# Fitting a minibinder to a DHHA1 domain, mutation by mutation

The target is a DHHA1 domain-containing protein from Streptomyces, or possibly one domain of it: LQAAAGLAESAKDIKGVADVTGQVPDGTTADDQRKLVLDVRGRNQGGRAAVVALFSGVNGKPLTVIATNEAARERGLMAGELVRTAAKSLGGGGGGKPDVAQGGGQNPAAVGEAVVAVERLVADTAK

The starting design is a 63-residue minibinder: LAREMRRFLESVLRRVKSGEISTVEQLEGYDGKFDEVINKVSDPDAEVLRDIFVESFMHVGDN

Modelled complex:
């Protein structure tokens, strides 16, 4: 609960989209990371478009879960596309539905690049 | 639909762990089939399918 509130407060504004990116502790299961992503998404205020991307390490490999709200999807921000751009930077892949998607890769050192890739796609899509 | 895709993805994961599938590009070849199915199944089924598919991407090339 505390972690979700702090992540939600850390949102960046990218062309009117609330973009939360963050890391969760290594060893967080995919299920718990998914629950946290959805909790953070639900804390978005004012009906603003929201993208939430959380990254973790599992057995030394990077894992990401990305979710969007309906307002973000109306602007073309789809979780499956966002996650694939992040996972490409991580040396892997993934996918999912437009509202929630998951990806993983090989290179835990590339999370910073994956964050930048997500932010770039949000900015390019939100035009 | 979900059960058949689950068996397929579990087979892919077995081949990744054995080294029979060894590149990200081989796994990316399944993206279209995955996308078609994931959008037709329930949210709980989608969670299972994503977990299995992503596990392959995290293990490919380990052997």
């Amino acid at each position: 609960l505390q972690a979700a509130a702090g992540l939600a407060e850390s949102a960046k504004d990218i062309k009117g989209v609330a973009d939360v990116t963050g890391q969760v502790p290594d060893g967080t299961t995919a299920d718990d990371q998914r629950k946290l992503v959805l909790d953070v998404r639900g804390r978005n205020q004012g009906g603003r478009a929201a993208v939430v991307a959380l990254f973790s390490g599992v057995n030394g490999k990077p894992l990401t879960v990305i979710a969007t709200n309906e307002a973000a999807r109306e602007r073309g921000l789809m979780a499956g596309e966002l996650v694939r751009t992040a996972a490409k930077s991580l040396g892997g892949g993934g996918g999912g539905k437009p509202d929630v998607a998951q990806g993983g890769g090989q290179n835990p050192a590339a999370v910073g690049e994956a964050v930048v890739a997500v932010e770039r796609l949000v900015a390019d899509t939100a035009k | 639909l979900a059960r058949e895709m689950r068996r397929f993805l579990e087979s892919v994961l077995r081949r990744v762990k054995s080294g029979e599938i060894s590149t990200v590009e081989q796994l990316e070849g399944y993206d279209g089939k995955f996308d078609e199915v994931i959008n037709k199944v329930s949210d709980p089924d989608a969670e299972v399918l994503r977990d299995i598919f992503v596990e392959s991407f995290m293990h490919v090339g380990d052997n």

The site centres on two glycine-rich stretches of the target, Gly91 to Gly96 and Gly103 to Gly105, where missing side chains leave the backbone accessible. Around them stand the positively charged Arg34, Lys61, Arg84 and Lys97, and the negatively charged Asp31. The binder meets this surface with its second and third helices and the adjoining loops.

All structures and binding effects here come from computation, not measurement. Each design is made from, and compared with, the best so far: the incumbent.

## Asparagine 39 to phenylalanine

Binder Asn39, in helix 2, only grazes target Lys97 and Pro98. The phenylalanine variant is predicted to bind less strongly than the incumbent and is dropped. Its ring rests on Pro98, normally a reasonable partner for an aromatic, so the contacts leave the loss unexplained.

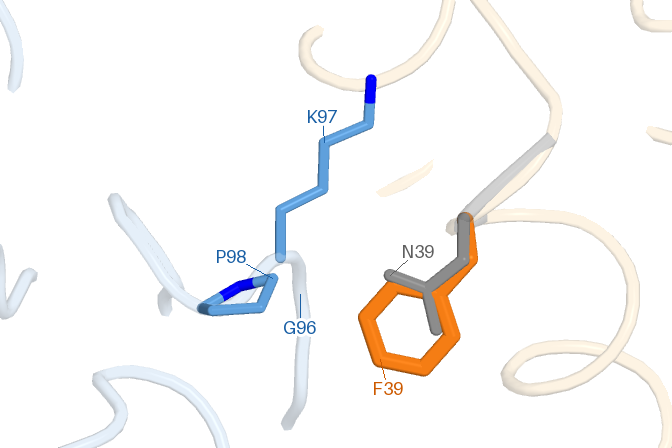
Asparagine 39 to phenylalanine beside target Gly96, Lys97 and Pro98, with the old side chain gray, the new one orange and target residues blue. The close-ups each come from a single predicted structure, whose polar contacts are dashed; the discussion ignores those that don't recur across predictions.

## Valine 24 to leucine, glutamate 47 to arginine, aspartate 51 to glutamine

Binder Val24, in helix 2, lies against target Gly92. In helix 3, Glu47 touches target Arg34 near the like charge of target Asp31, while Asp51 forms a salt bridge with Arg34 and a hydrogen bond with Gln102.

In this variant, the modelled interaction is roughly preserved, and the incumbent stays. Leu24 still meets Gly92 and Arg47 pairs with target Asp31, but Gln51 gives up the aspartate's bonds. Elsewhere, binder Val54 reaches target Leu63, and binder Asp43 loses its bridge to Lys97. Gains and losses may cancel.

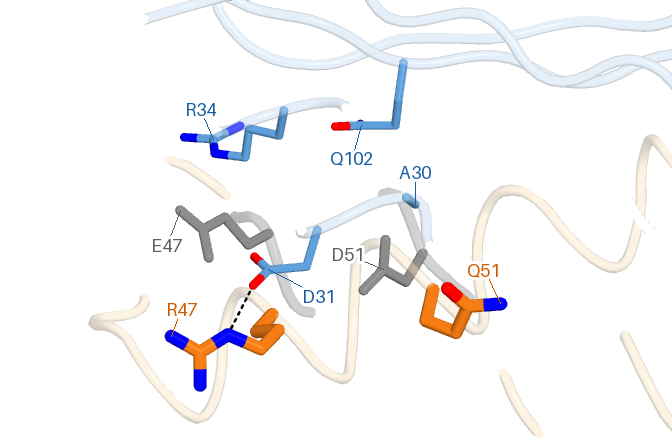
Glutamate 47 to arginine and aspartate 51 to glutamine, with target Ala30, Asp31, Arg34 and Gln102.

## Aspartate 31 to asparagine

The binder's own Asp31, in helix 2, lies against target Arg84 and forms a salt bridge with it. As a result of this mutation, predicted affinity increases, and the design becomes the incumbent.

Asn31 keeps the packing without the bridge, so the contacts offer no obvious reason. Binder Asp35 already pairs with Arg84, and perhaps another carboxylate here costs more to strip of water than it returns.

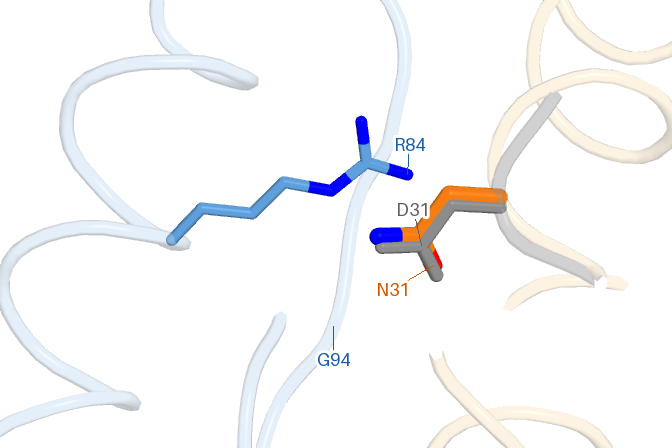
Aspartate 31 to asparagine, with target Arg84 and Gly94.

## Glutamate 47 to aspartate

Binder Glu47 still sits against target Arg34 and near target Asp31. The aspartate variant is predicted to bind about as strongly as the incumbent and is not kept. The shorter acid forms a salt bridge with Arg34 and avoids the nearby like charge, yet this tidier arrangement brings no clear benefit.

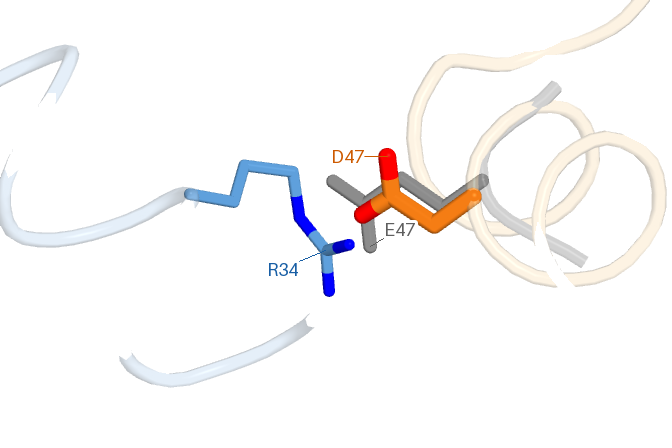
Glutamate 47 to aspartate, with target Arg34.

## Asparagine 39 to tyrosine

Binder Asn39 makes only glancing contact with target Lys97 and Pro98. With tyrosine, the computed interaction is preserved, and asparagine stays. Tyr39 lies against both residues. Its hydroxyl may suit this edge of the interface better than phenylalanine's bare ring, but neither aromatic improves on the original.

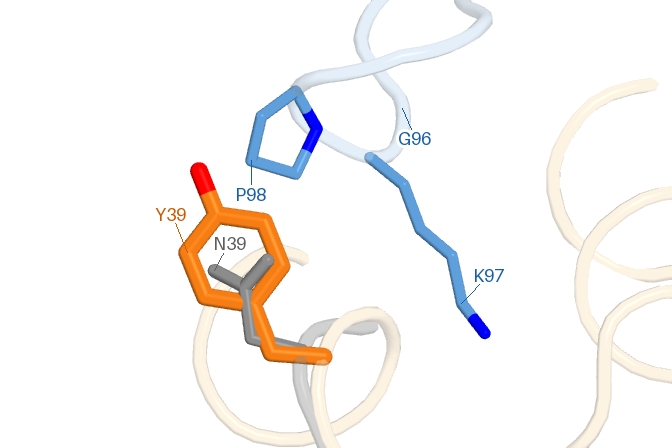
Asparagine 39 to tyrosine, with target Gly96, Lys97 and Pro98.

## Glutamate 47 to phenylalanine

This mutation removes the binder's acid from beside target Asp31 and Arg34. Predicted affinity holds, leaving the incumbent in place. The ring covers target Ala30, Asp31 and Arg34, while binder Arg50 loses touch with Gly96. Covering such a charged patch with a hydrophobic group probably earns little.

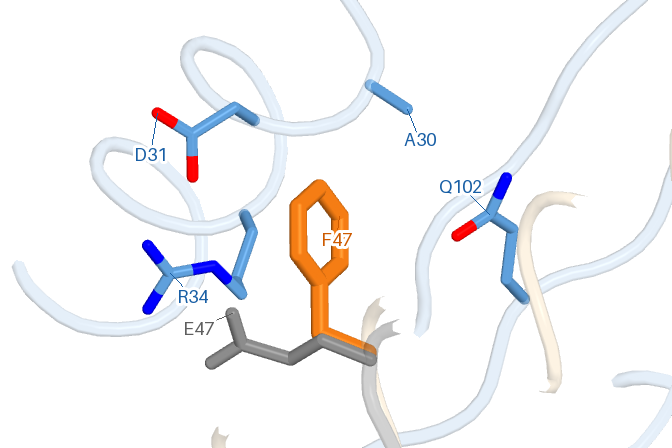
Glutamate 47 to phenylalanine, with target Ala30, Asp31, Arg34 and Gln102.

## Glutamate 47 to valine

Here a small, branched side chain replaces the binder's glutamate next to target Asp31 and Arg34. The variant is expected to bind about as strongly as the incumbent and is set aside. Val47 touches Arg34, while binder Arg50 trades its packing against Gly96 and Ala101 for a hydrogen bond to Gln102. In this background, position 47 seems to accept very different chemistries.

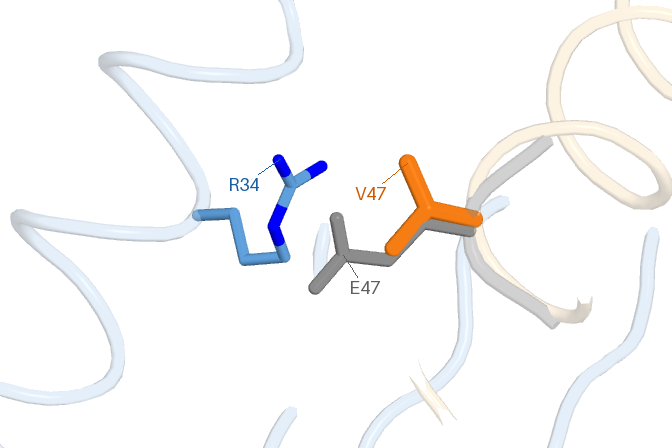
Glutamate 47 to valine, with target Arg34.

## Arginine 50 to methionine

Binder Arg50, in helix 3, lies across target Gly96, Ala101 and Gln102, with its positive charge close to Arg34. In the methionine variant, the predicted interaction is strengthened, making it the new incumbent.

Met50 keeps that packing and also reaches Gly95. A flexible, uncharged chain probably suits this floor of backbone and small residues while relieving repulsion from Arg34. Binder Asp43 also no longer sits close to target Asp99, and binder Glu47 now forms a salt bridge with Arg34.

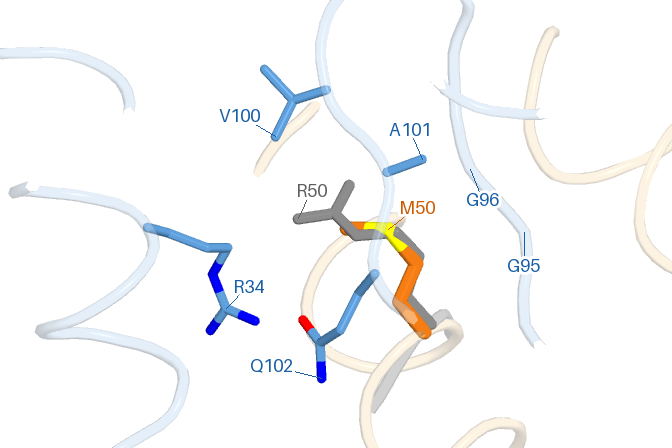
Arginine 50 to methionine, with target Arg34, Gly95, Gly96, Val100, Ala101 and Gln102.

## Methionine 5 to leucine, glutamate 47 to aspartate, histidine 59 to lysine

Binder Met5, in helix 1, has no lasting target contact. Glu47 pairs with target Arg34 near target Asp31, and His59, in helix 3, brushes Lys61 and Gln106. With these mutations together, computed affinity increases, and all three are carried forward.

Each new residue makes essentially the same contacts as the old, so the interface does not account for the gain. None can take the credit alone, and Asp47 by itself made little predicted difference in the earlier background.

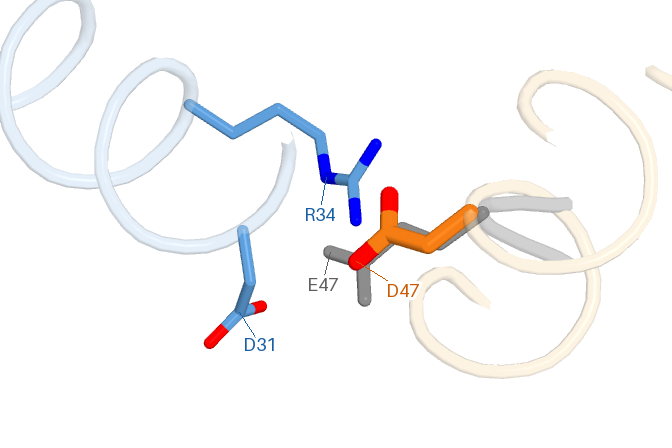
Glutamate 47 to aspartate, with target Asp31 and Arg34.

## Serine 42 to aspartate

Binder Ser42, in the loop between helices 2 and 3, makes light contact with target Lys97. The aspartate variant is predicted to bind about as strongly as the incumbent and is not adopted. Asp42 forms no salt bridge with the lysine, which binder Asp43 already engages. Farther away, binder Val60 loses a backbone hydrogen bond to Gln106.

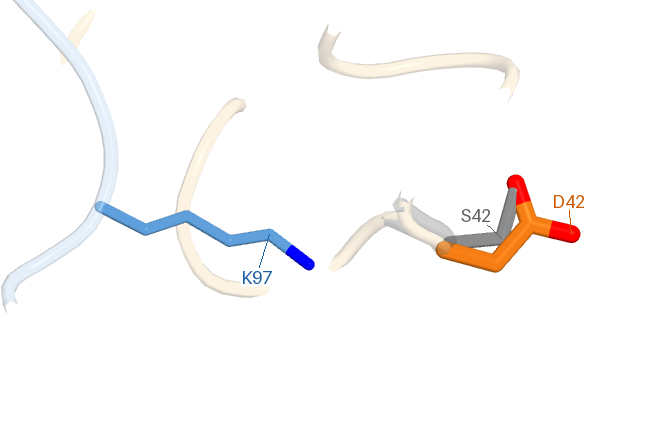
Serine 42 to aspartate, with target Lys97.

## Aspartate 47 to glutamine

Binder Asp47 pairs with target Arg34, close to target Asp31. In the glutamine variant, the modelled interaction is weakened, so aspartate stays.

Gln47 touches Arg34 but cannot form the salt bridge, and escaping the like charge apparently does not compensate. Uncharged residues were tolerated here earlier, but they replaced a glutamate with no such bridge. The acid may matter more now that binder Arg50 is gone.

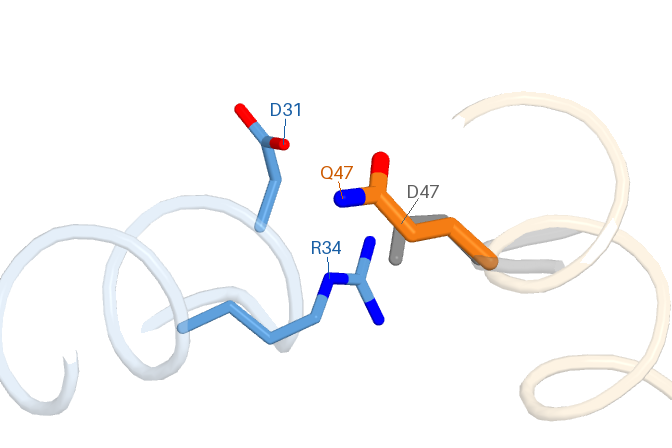
Aspartate 47 to glutamine, with target Asp31 and Arg34.

## Aspartate 35 to tyrosine, valine 41 to glutamate, valine 54 to histidine

Binder Asp35 pairs with target Arg84, the backbone of Val41 hydrogen-bonds to Lys97, and Val54 rests on Gln102 and Gly103. Predicted affinity falls sharply with these mutations, and the design is discarded.

The modelled complex is too uncertain to read new contacts from. Losing the acid at 35 or crowding the target's strand at 54 could contribute, but the mutations cannot be separated.

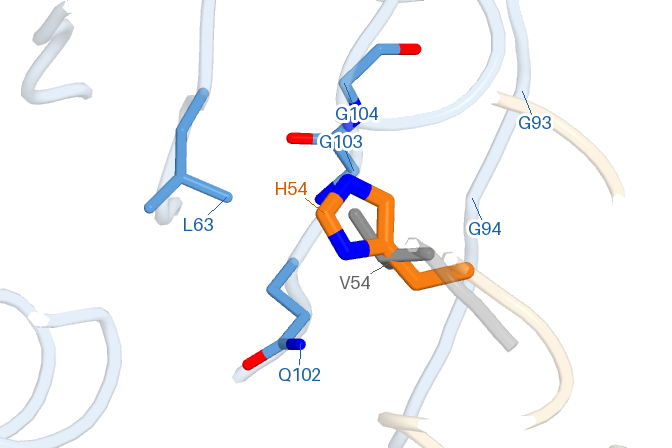
Valine 54 to histidine, with target Leu63, Gly93, Gly94, Gln102, Gly103 and Gly104.

## Asparagine 31 to aspartate, aspartate 51 to tyrosine, lysine 59 to asparagine

Binder Asn31 touches target Arg84, Asp51 bonds with Arg34 and Gln102, and Lys59 skims Lys61 and Gln106. This variant is predicted to bind far less strongly than the incumbent and is dropped.

Tyr51 exchanges its polar bonds for packing against target Ala30 and Leu63. The restored binder Asp31 forms no salt bridge, and Asn59 remains peripheral. New hydrogen bonds appear elsewhere, but binder Phe57 loses Gly94 and Met58 loses Leu63. Glutamine at 51 was tolerated in an earlier combination, so tyrosine's bulk and the reversal at 31 may matter alongside the lost bonds.

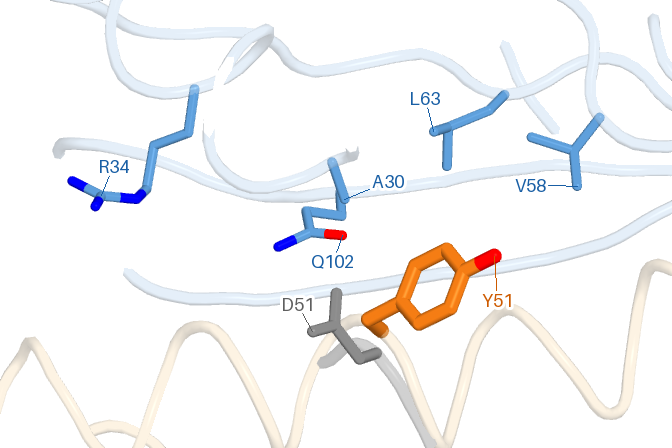
Aspartate 51 to tyrosine, with target Ala30, Arg34, Val58, Leu63 and Gln102.

## Glutamate 28 to aspartate, asparagine 31 to threonine, methionine 58 to arginine

Binder Glu28 grazes target Gly92, and Asn31 lies against Arg84. Met58, late in helix 3, nestles among target Val58, Lys61, Leu63 and Gly104. The computed interaction is greatly weakened in this variant, and the incumbent stands.

Asp28 loses steady contact, and Thr31 only brushes Arg84 and Gly94. Arg58 hydrogen-bonds to the backbone of target Val58 and Lys61 but leaves Leu63. A positive charge in this partly hydrophobic niche beside a lysine is plausibly costly, though the other mutations may share the blame.

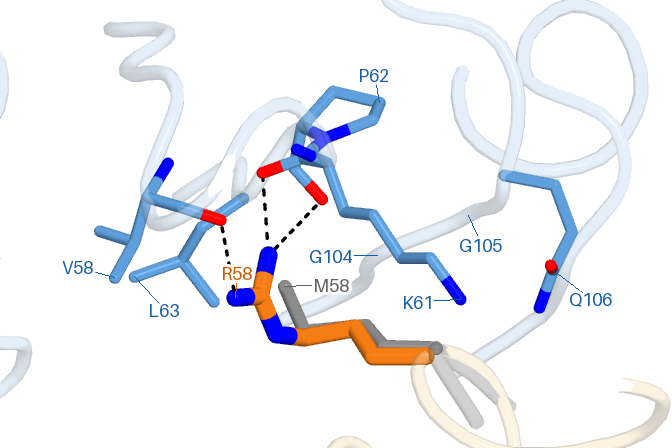
Methionine 58 to arginine, with target Val58, Lys61, Pro62, Leu63, Gly104, Gly105 and Gln106.

## Valine 54 to glutamate, phenylalanine 57 to tyrosine, valine 60 to tyrosine

Binder Val54 sits on target Gln102 and Gly103, Phe57 covers Gly92 to Gly94, and the backbone of Val60, in the final loop, bonds to Gln106. As a result of these mutations, expected affinity decreases, and none is kept.

Tyr57 retains the ring's contacts, while Tyr60 touches Gln106 and hydrogen-bonds to the backbone of Gly91. Glu54 bonds to Gln102 and lies against Leu63 and Gly103. Partly burying that charge may outweigh the new bonds, although no design tests it alone.

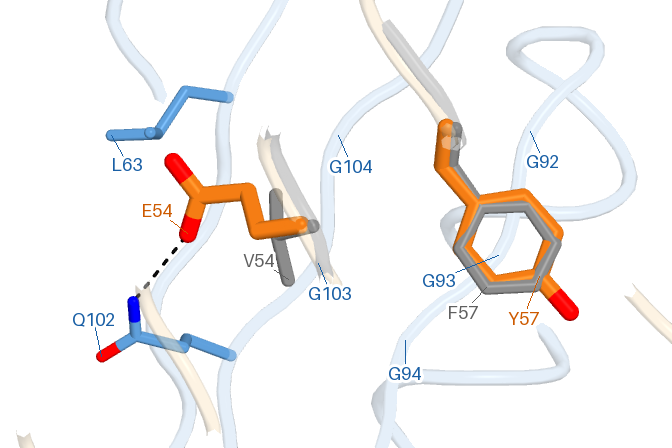
Phenylalanine 57 to tyrosine and valine 54 to glutamate, with target Leu63, Gly92 to Gly94 and Gln102 to Gly104.

## Alanine 46 to leucine

Binder Ala46, early in helix 3, sits against target Lys97. The leucine variant is predicted to bind less strongly than the incumbent, so alanine stays. Leu46 still touches Lys97, but binder Asp43 loses its salt bridge to that lysine, suggesting that the extra bulk disturbs the pairing.

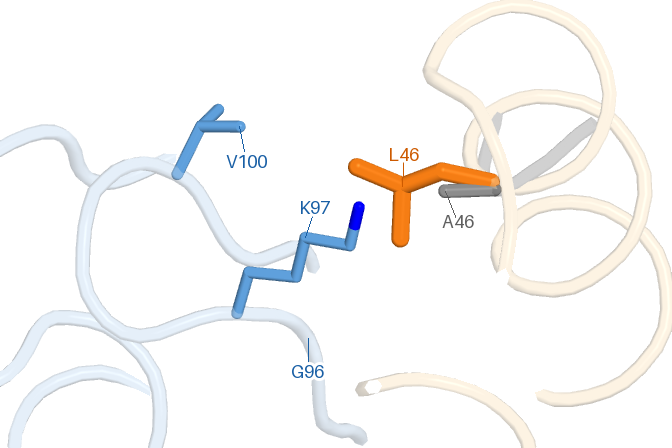
Alanine 46 to leucine, with target Gly96, Lys97 and Val100.

## The final design

The best design overall carries methionine 5 to leucine, aspartate 31 to asparagine, glutamate 47 to aspartate, arginine 50 to methionine and histidine 59 to lysine. It is predicted to bind far more strongly than the starting design, with a confidently modelled interface.

Its sequence is: LARELRRFLESVLRRVKSGEISTVEQLEGYNGKFDEVINKVSDPDADVLMDIFVESFMKVGDN

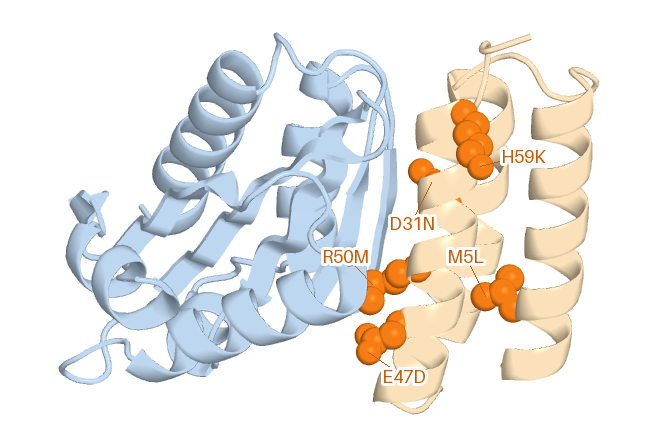
The final complex, with the target pale blue, the binder pale orange and side chains that differ from the start as orange spheres.

## What this target wants

The predictions favor nonpolar side chains over the target's glycine-rich surface. Binder Val24, Phe34, Ile38, Met50, Val54 and Phe57 cover it, and Met58 fills the niche by target Leu63. Of these, only Met50 has direct support from a single mutation. Backbone hydrogen bonds from binder Val41, Phe57, Met58 and Val60 complete the fit.

Around the rim, they favor acids paired with the target's positive charges: binder Asp35 with Arg84, Asp43 with Lys97, Asp47 and Asp51 with Arg34, and Asp62 with Lys61. Binder position 31 does better with neutral asparagine, and position 46 with small alanine.

The predictions argue against arginine at binder position 50, leucine at 46, phenylalanine at 39 and, in the final background, glutamine at 47. More tentatively, since the evidence comes from combined mutations, they discourage tyrosine at 35 or 51 and polar or charged replacements at 54 and 58.